# A Minibinder for a Bacterial Acetyltransferase

The target is an acetyltransferase from bacteria, and the binder is a 71-residue minibinder.

Target sequence: MISTHNNAKLIIGSNCGFSGTVIGCFSEIIIESNVKCGANTLITDGDWHFNDVRSSPPRPIYIEENVWIGVNVIVLKGVRIGRNSVIGAGSVVTKNIPSNVIAAGNPCRVIKKITHFDNA

Starting binder sequence: SVVYRVEIEVKGSEPSSAIRVMFPPLSDSDRKVELVLRVGGKETVKVVPARDPSFVLADLKGKATLEMRDA

Folding the sequences together gives this model.
Amino acid sequence: MISTHNNAKLIIGSNCGFSGTVIGCFSEIIIESNVKCGANTLITDGDWHFNDVRSSPPRPIYIEENVWIGVNVIVLKGVRIGRNSVIGAGSVVTKNIPSNVIAAGNPCRVIKKITHFDNA
Amino acid sequence: SVVYRVEIEVKGSEPSSAIRVMFPPLSDSDRKVELVLRVGGKETVKVVPARDPSFVLADLKGKATLEMRDA
Repeated sequence: MISTHNNAKLIIGSNCGFSGTVIGCFSEIIIESNVKCGANTLITDGDWHFNDVRSSPPRPIYIEENVWIGVNVIVLKGVRIGRNSVIGAGSVVTKNIPSNVIAAGNPCRVIKKITHFDNA
Repeated sequence: SVVYRVEIEVKGSEPSSAIRVMFPPLSDSDRKVELVLRVGGKETVKVVPARDPSFVLADLKGKATLEMRDA
């Protein structure tokens, strides 16, 4: 047997805050600036059991700037969370979340748009 | 031999922050593997069970590599 040499990449931008977030990075996870993650949140870009025929390849995760992720959230492979969005506690994020929204649930879905987040 | 490697760059996190990086399990056995964190030429080595390999990163800033070696 020769083991597969998996070269993954994890990039975390400035001013991020994590409260014991668990990261499974098997291809690429990019977390941009000013992202906050609550306790017990899992971010994984792949399935844990690579030898199981039911698993599929890792797909990158992108968490854009100024995203707020609550406690006990699961972010799954291939997800992009758009900038300024808020993910409610206990959510399971299986699909992309647009920018400037509040989203929650299992599966996570958009609840409402955020329309006033600047001094403009 | 190195069987898994993640390149990590952390540009800034709160000092109390901690991230647990999980690795693919190599086997269901109780044998051990080495996890090696390299930061600026310094190595930190942990020996962990192959079935549930993980490494806690606290207060990391800058570039690092984290490898799993099947010794």

Every structure and binding effect described here is computed; none has been measured.

## Strand 1 of the binder

Trial 1. The combined Val2→Ala and Val6→Lys change seems to do almost nothing to predicted binding, so the baseline, meaning the best design so far, keeps both valines. Val2 packs on the target's His5, and the smaller alanine has no steady contact there. Val6 packs on target Ala8, Lys9 and Cys25; lysine replaces this with a side-chain hydrogen bond to the backbone of Cys25. That bond may offset the lost packing.

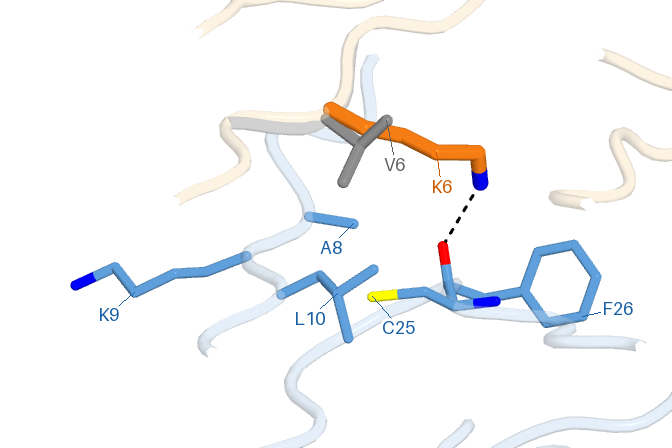
Close-up of Val6→Lys, with the old side chain gray, the new one orange, and target residues Ala8, Lys9, Leu10, Cys25 and Phe26 blue. In every panel, a dashed line is a polar contact in that particular model; the discussion ignores those that don't recur across predictions.

## Strand 2 and the loops at its ends

Trial 2. Looking at Ile19→Thr with Pro25→Asn, the predicted binding verdict is unfavorable, and neither change is kept. Ile19, in strand 2, packs on the target's Phe18 and Ile23; threonine holds on only to Ile23. Pro25, in the loop that follows, packs on target Trp48. Asparagine instead forms a backbone-backbone hydrogen bond with Trp48, and both hydrogen-bonds to and packs on His49. Threonine's smaller, more polar side chain may cost more than asparagine gains, but the pair cannot be separated.

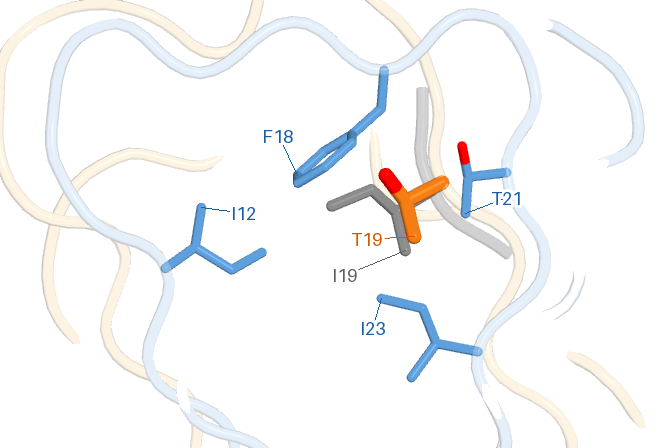
Close-up of Ile19→Thr beside target residues Ile12, Phe18, Thr21 and Ile23.

Trial 3. Introducing Ser16→Arg and Val21→Trp into the binder is predicted to lower its affinity for the target, and the baseline stands. Residue 16, in the loop before strand 2, grazes target Phe18 before and after. Val21, within the strand, only brushes Ile23, whereas tryptophan packs on Leu10, Ile23 and Cys25. Meanwhile, in strand 1, Val2 loses its packing on target His5 and Tyr4 its packing on Asn6. Tryptophan's bulk may disturb that neighboring strand.

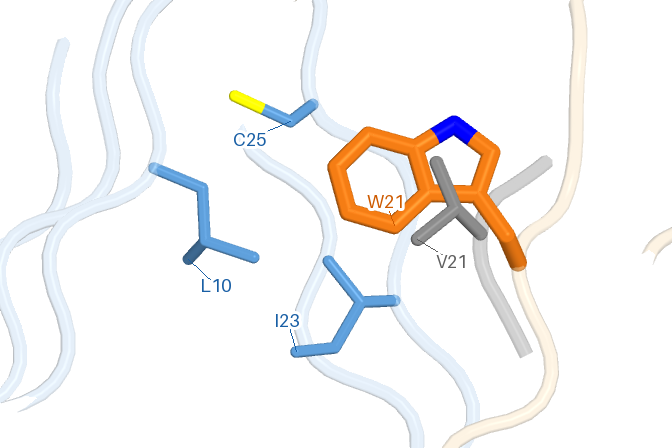
Close-up of Val21→Trp beside target residues Leu10, Ile23 and Cys25.

Trial 4. The Val3→Ile, Ser17→Ala, Met22→Glu mutant should bind the target about as the baseline does, by prediction, and is not carried forward. In strand 1, Ile3 trades packing on target Ser3 for a backbone-backbone hydrogen bond with Asn6. In the loop before strand 2, Ala17 loses serine's side-chain hydrogen bond to the backbone of target Phe18 but still packs on that residue. Glu22, in strand 2, keeps methionine's contacts with Val22, Trp48 and Ile23. Elsewhere, Val6 no longer packs on Lys9. Small gains and losses may cancel.

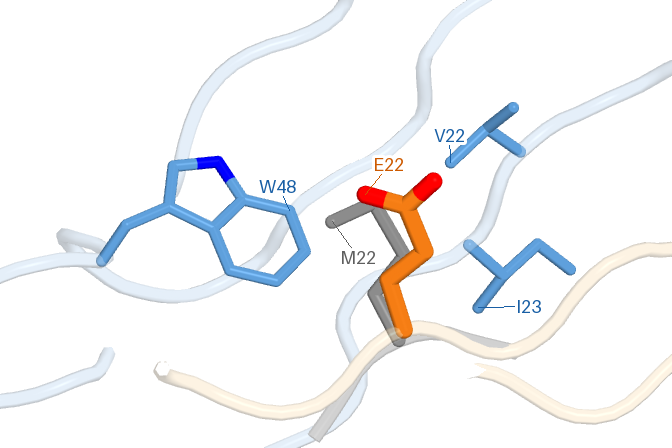
Close-up of Met22→Glu beside target residues Val22, Ile23 and Trp48.

Trial 5. The joint Ala18→Val, Ile19→Trp and Met22→Gln change seems to help predicted binding, and all three enter the new baseline. All sit in strand 2. Val18 forms backbone-backbone hydrogen bonds with target Phe18 and Gly20, where alanine pairs with Gly20 and Thr21. Trp19 packs on Leu10, Ile12, Phe18, Thr21 and Ile23, a wider footprint than isoleucine's. Gln22 keeps methionine's contacts. Nearby, Val3 gains a backbone-backbone bond with Asn6 and Pro24 packs on Trp48, while Val6 loses Lys9. The trio does not reveal which change matters.

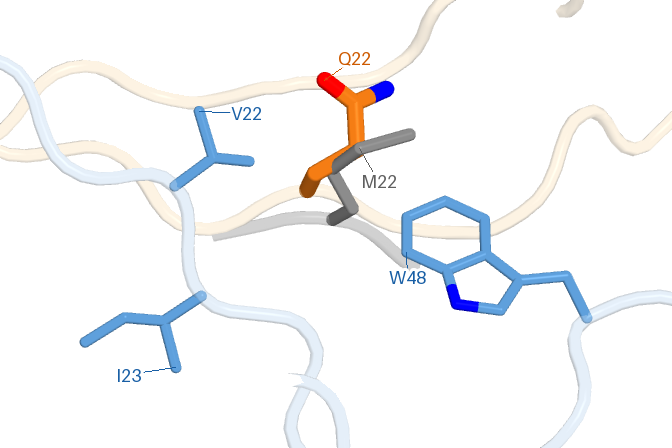
Close-up of Met22→Gln beside target residues Val22, Ile23 and Trp48.

Trial 6. Looking at Glu14→Trp with Pro24→Ile, the predicted binding verdict is unfavorable, and the baseline is unchanged. Glu14, in the loop between strands 1 and 2, lightly touches the target's Asn15, Cys16 and Lys36; tryptophan packs on Asn15 alone. Pro24, just past strand 2, packs on Phe26, Trp48 and Phe50, and isoleucine gives up Phe50. Gln22 also loses its packing on Val22. Removing a negative charge near Lys36 may contribute.

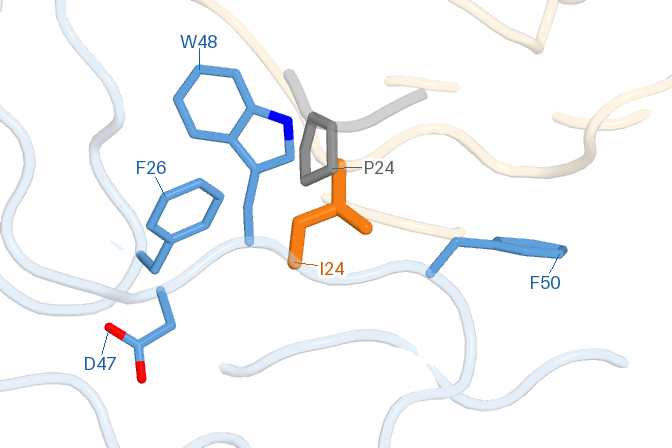
Close-up of Pro24→Ile beside target residues Phe26, Asp47, Trp48 and Phe50.

## The loop between strands 1 and 2

Trial 7. Introducing Ser13→Val and Ser27→Asp into the binder is predicted to raise its affinity for the target, and both join the baseline. Ser13 lightly touches target Asn15 and Cys16, while valine packs on Phe18, a plausible match of nonpolar surfaces. Residue 27, in a later loop, has no steady target contact in either form. Around the loop, Lys11 now packs on target Ser14, and Gly12 forms backbone-backbone hydrogen bonds with Gly13 and Cys16.

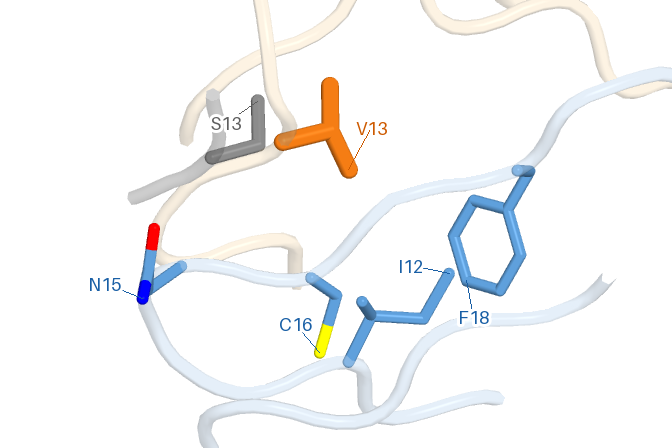
Close-up of Ser13→Val beside target residues Ile12, Asn15, Cys16 and Phe18.

Trial 8. The Arg5→His, Lys11→Gln, Val13→Ile mutant should bind the target far less avidly than the baseline, by prediction, and is dropped. The whole pose shifts. In strand 1, the binder's new His5 loses arginine's packing on the target's own His5, and its backbone bonds move from Ala8 to Asn6 and Asn7. Gln11 keeps lysine's contacts, and Ile13 packs on Ile12 as well as Phe18. Elsewhere, Val6 exchanges Cys25 for Thr4, Trp19 reaches Met1 and Ile2, and Glu14 loses Gly17 and its salt bridge with Lys36. Losing that charge pair may be part of the cost.

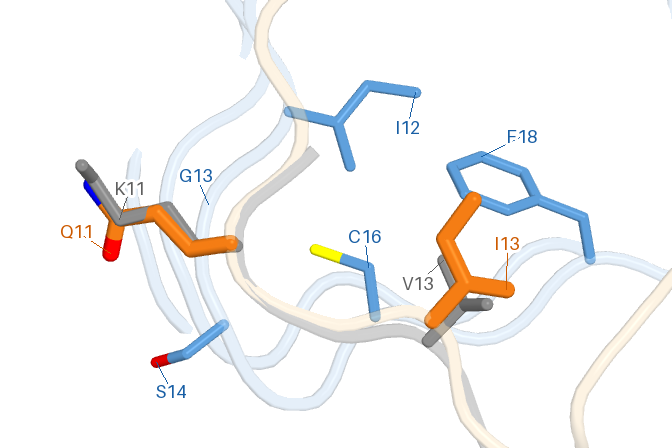
Close-up of Lys11→Gln and Val13→Ile beside target residues Ile12, Gly13, Ser14, Cys16 and Phe18.

Trial 9. The paired Glu7→Gln and Ser17→Thr change seems to hurt predicted binding, and the baseline keeps its glutamate and serine. Residue 7, in strand 1, makes the same backbone-backbone hydrogen bonds with target Ala8 and Leu10 either way. Thr17 likewise keeps serine's packing on Phe18 and its side-chain bond to that residue's backbone. The one recorded loss is a backbone bond between Val18 and Thr21. These contacts do not clearly explain the result.

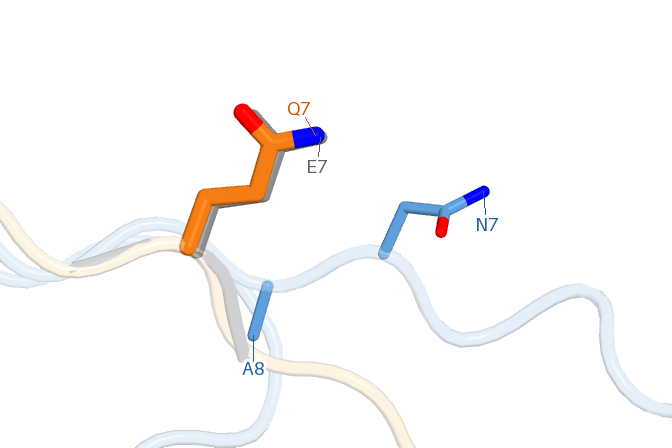
Close-up of Glu7→Gln beside target residues Asn7 and Ala8.

Trial 10. Looking at Val10→Phe with Ser17→Asp, the predicted binding verdict is strongly unfavorable, and neither is adopted. At the end of strand 1, residue 10 packs on target Ile12 in both forms. Asp17 still hydrogen-bonds through its side chain to the backbone of Phe18 but no longer packs on that residue. Gly12 loses its backbone bonds with Gly13, Asn15 and Cys16. A charged carboxylate may suit the aromatic Phe18 poorly.

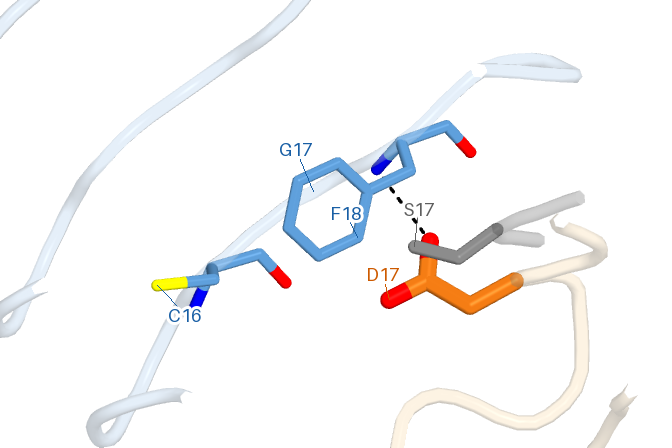
Close-up of Ser17→Asp beside target residues Cys16, Gly17 and Phe18.

## Strand 2 and the residues around it

Trial 11. Introducing Val13→Tyr, Arg20→Phe and Phe23→Leu into the binder is predicted to lower its affinity for the target sharply, and the baseline stays put. The pose shifts again. Tyr13 loses valine's packing on Phe18. In strand 2, Arg20 packs on target Val22 and pairs by backbone with Thr21 and Ile23, but Phe20 merely grazes Ile23. Leu23, just after the strand, loses phenylalanine's light touch on Trp48. Val6, Lys11 and Gly12 each lose a contact too. Tyrosine's bulk may not fit where valine does.

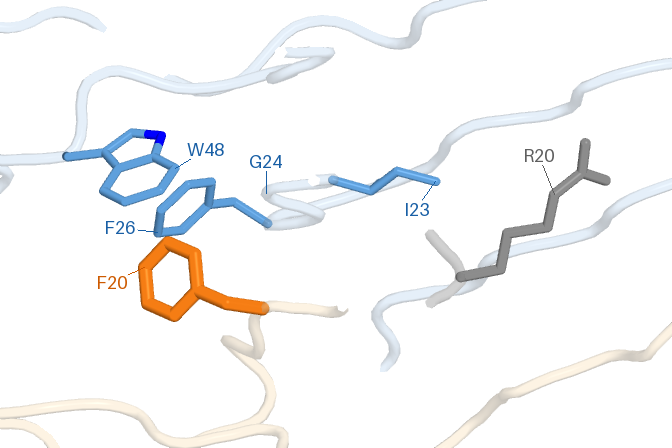
Close-up of Arg20→Phe, the old binder laid onto the new pose, beside target residues Ile23, Gly24, Phe26 and Trp48.

Trial 12. The Val3→Gln, Gln22→Met mutant should bind the target much as the baseline does, by prediction, and the baseline is retained. Val3 lightly touches target Thr4 and His5, and glutamine only Met1. Met22 packs on Val22 and Trp48 and pairs by backbone with Ile23, exactly as glutamine does, which fits a neutral result.

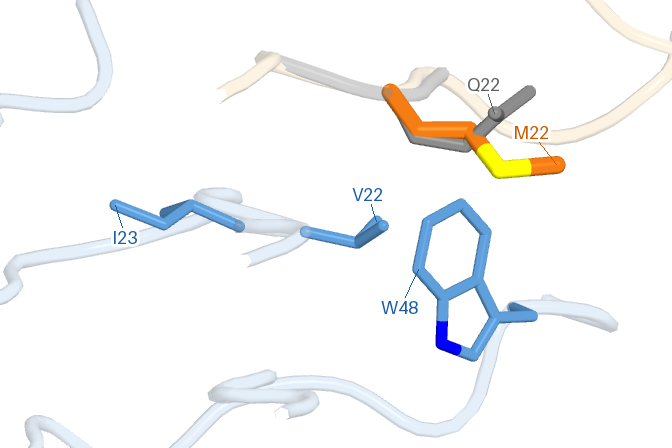
Close-up of Gln22→Met beside target residues Val22, Ile23 and Trp48.

Trial 13. The combined Trp19→Ile and Lys32→Thr change seems to help predicted binding, and both are carried forward. Ile19 packs on target Phe18 and Ile23, giving up tryptophan's contacts with Leu10, Ile12 and Thr21. Residue 32, in strand 3, has no steady target contact before or after. Val18 also loses a backbone bond with Gly20. The contacts, fewer than before, do not explain the gain.

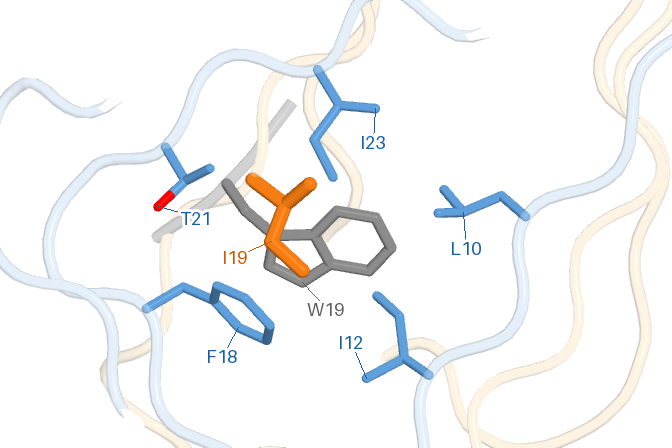
Close-up of Trp19→Ile beside target residues Leu10, Ile12, Phe18, Thr21 and Ile23.

Trial 14. Looking at Ser17→Gly with Phe23→Ile, the predicted binding verdict is strongly unfavorable, and the baseline holds. Gly17 merely grazes target Phe18, losing serine's packing and hydrogen bond, as expected when the side chain is removed. Residue 23 lightly touches Trp48 in both forms. Tyr4 gains a side-chain bond to the backbone of Cys25 and Val6 packs on Lys9, but Val3 loses its backbone bond with Asn6 and Val13 its packing on Cys16.

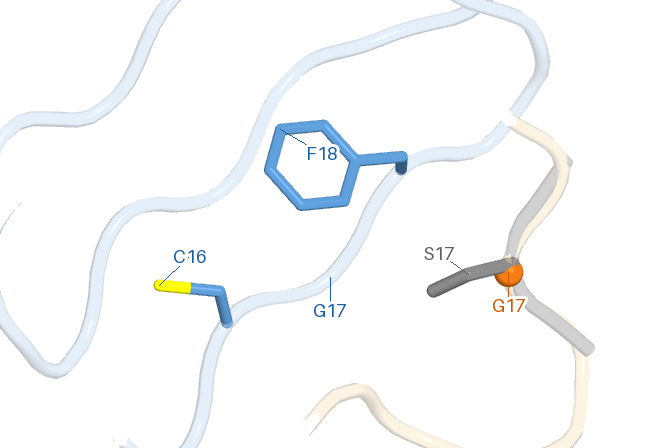
Close-up of Ser17→Gly beside target residues Cys16, Gly17 and Phe18.

## The two strands together

Trial 15. Introducing Arg5→Gln, Glu9→Val and Val10→Trp into the binder is predicted to lower its affinity for the target greatly, and none is kept. All three lie in strand 1. Arg5 hydrogen-bonds to and packs on target His5; the shorter, uncharged glutamine does neither, though its backbone bonds with Asn6 and Ala8 remain. Val9 keeps glutamate's backbone pairing with Leu10 and Ile12, and Trp10 still packs on Ile12. Val18 gains a backbone bond with Gly20, while Val3 loses Asn6, Tyr4 loses Phe26 and Gly12 loses Gly13. The missing arginine contacts may contribute.

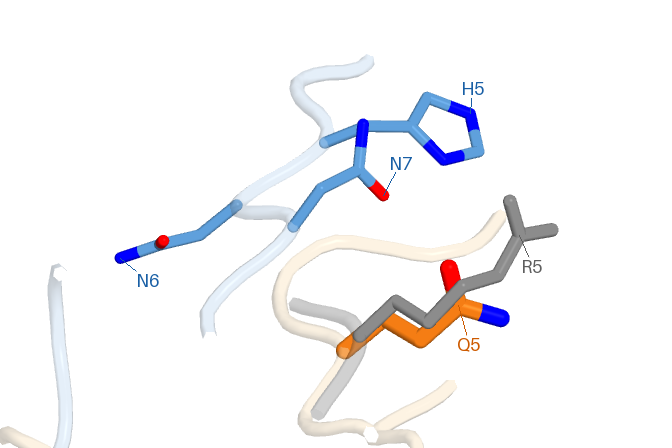
Close-up of Arg5→Gln beside target residues His5, Asn6 and Asn7.

Trial 16. The Glu7→Asp, Val18→Ala mutant should bind the target about as the baseline does, by prediction, and the baseline is left alone. Asp7 keeps the backbone bonds with target Ala8 and Leu10, along with the negative charge. Ala18, in strand 2, keeps valine's backbone bonds with Phe18 and Thr21. Unchanged contacts agree with an unchanged prediction.

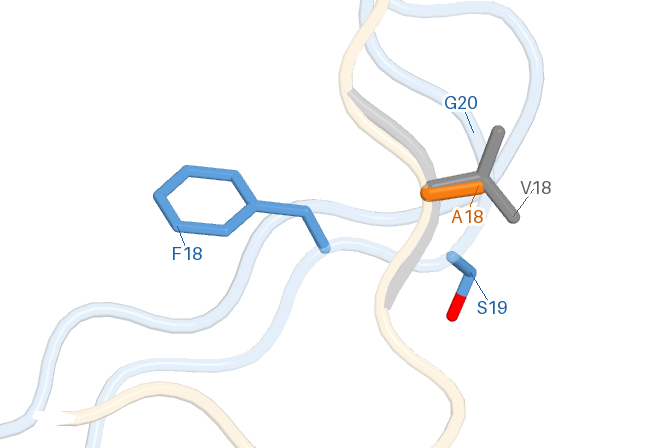
Close-up of Val18→Ala beside target residues Phe18, Ser19 and Gly20.

The best design overall is the baseline set in trial 13, predicted to bind far better than the start. It differs from the start by Ser13→Val, Ala18→Val, Met22→Gln, Ser27→Asp and Lys32→Thr, with isoleucine back at position 19.

Final binder sequence: SVVYRVEIEVKGVEPSSVIRVQFPPLDDSDRTVELVLRVGGKETVKVVPARDPSFVLADLKGKATLEMRDA

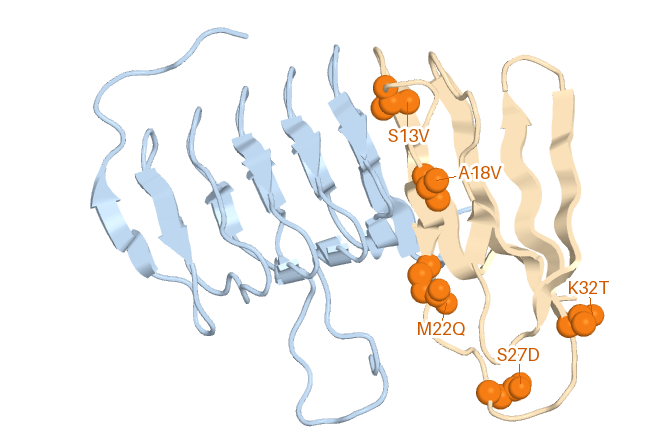
The whole final complex, target pale blue and binder pale orange, with the side chains that differ from the start as orange spheres.

## What this target wants from a binder

The predictions favor a binder that lays strand 1 along target residues 5 to 12 and strand 2 along 18 to 23, joined by backbone hydrogen bonds. Because most changes came in groups, the advice on single positions is tentative.

In strand 1, they favor keeping Arg5 against target His5 and a modest nonpolar Val10 on Ile12; sets containing His5 or Gln5, or Phe10 or Trp10, all fare far worse. An acid at position 7 looks safe, while positions 2, 3 and 6 tolerate the substitutions tried.

In the connecting loop, valine at 13 is favored over isoleucine or tyrosine, and Glu14 can pair with Lys36. At 17, a small side chain that packs on Phe18 seems useful: serine is the safest choice and alanine was neutral early on, while sets with aspartate or glycine fare far worse.

In strand 2, isoleucine suits position 19 and does not need tryptophan's wider reach. Arg20 is best left alone, position 18 accepts alanine or valine, and position 22 accepts methionine, glutamine or perhaps glutamate. Beyond the strand, Phe23, Pro24 and Pro25 are better kept.

What to avoid is bulk added merely to gain contacts: more packing does not reliably bring better predicted binding.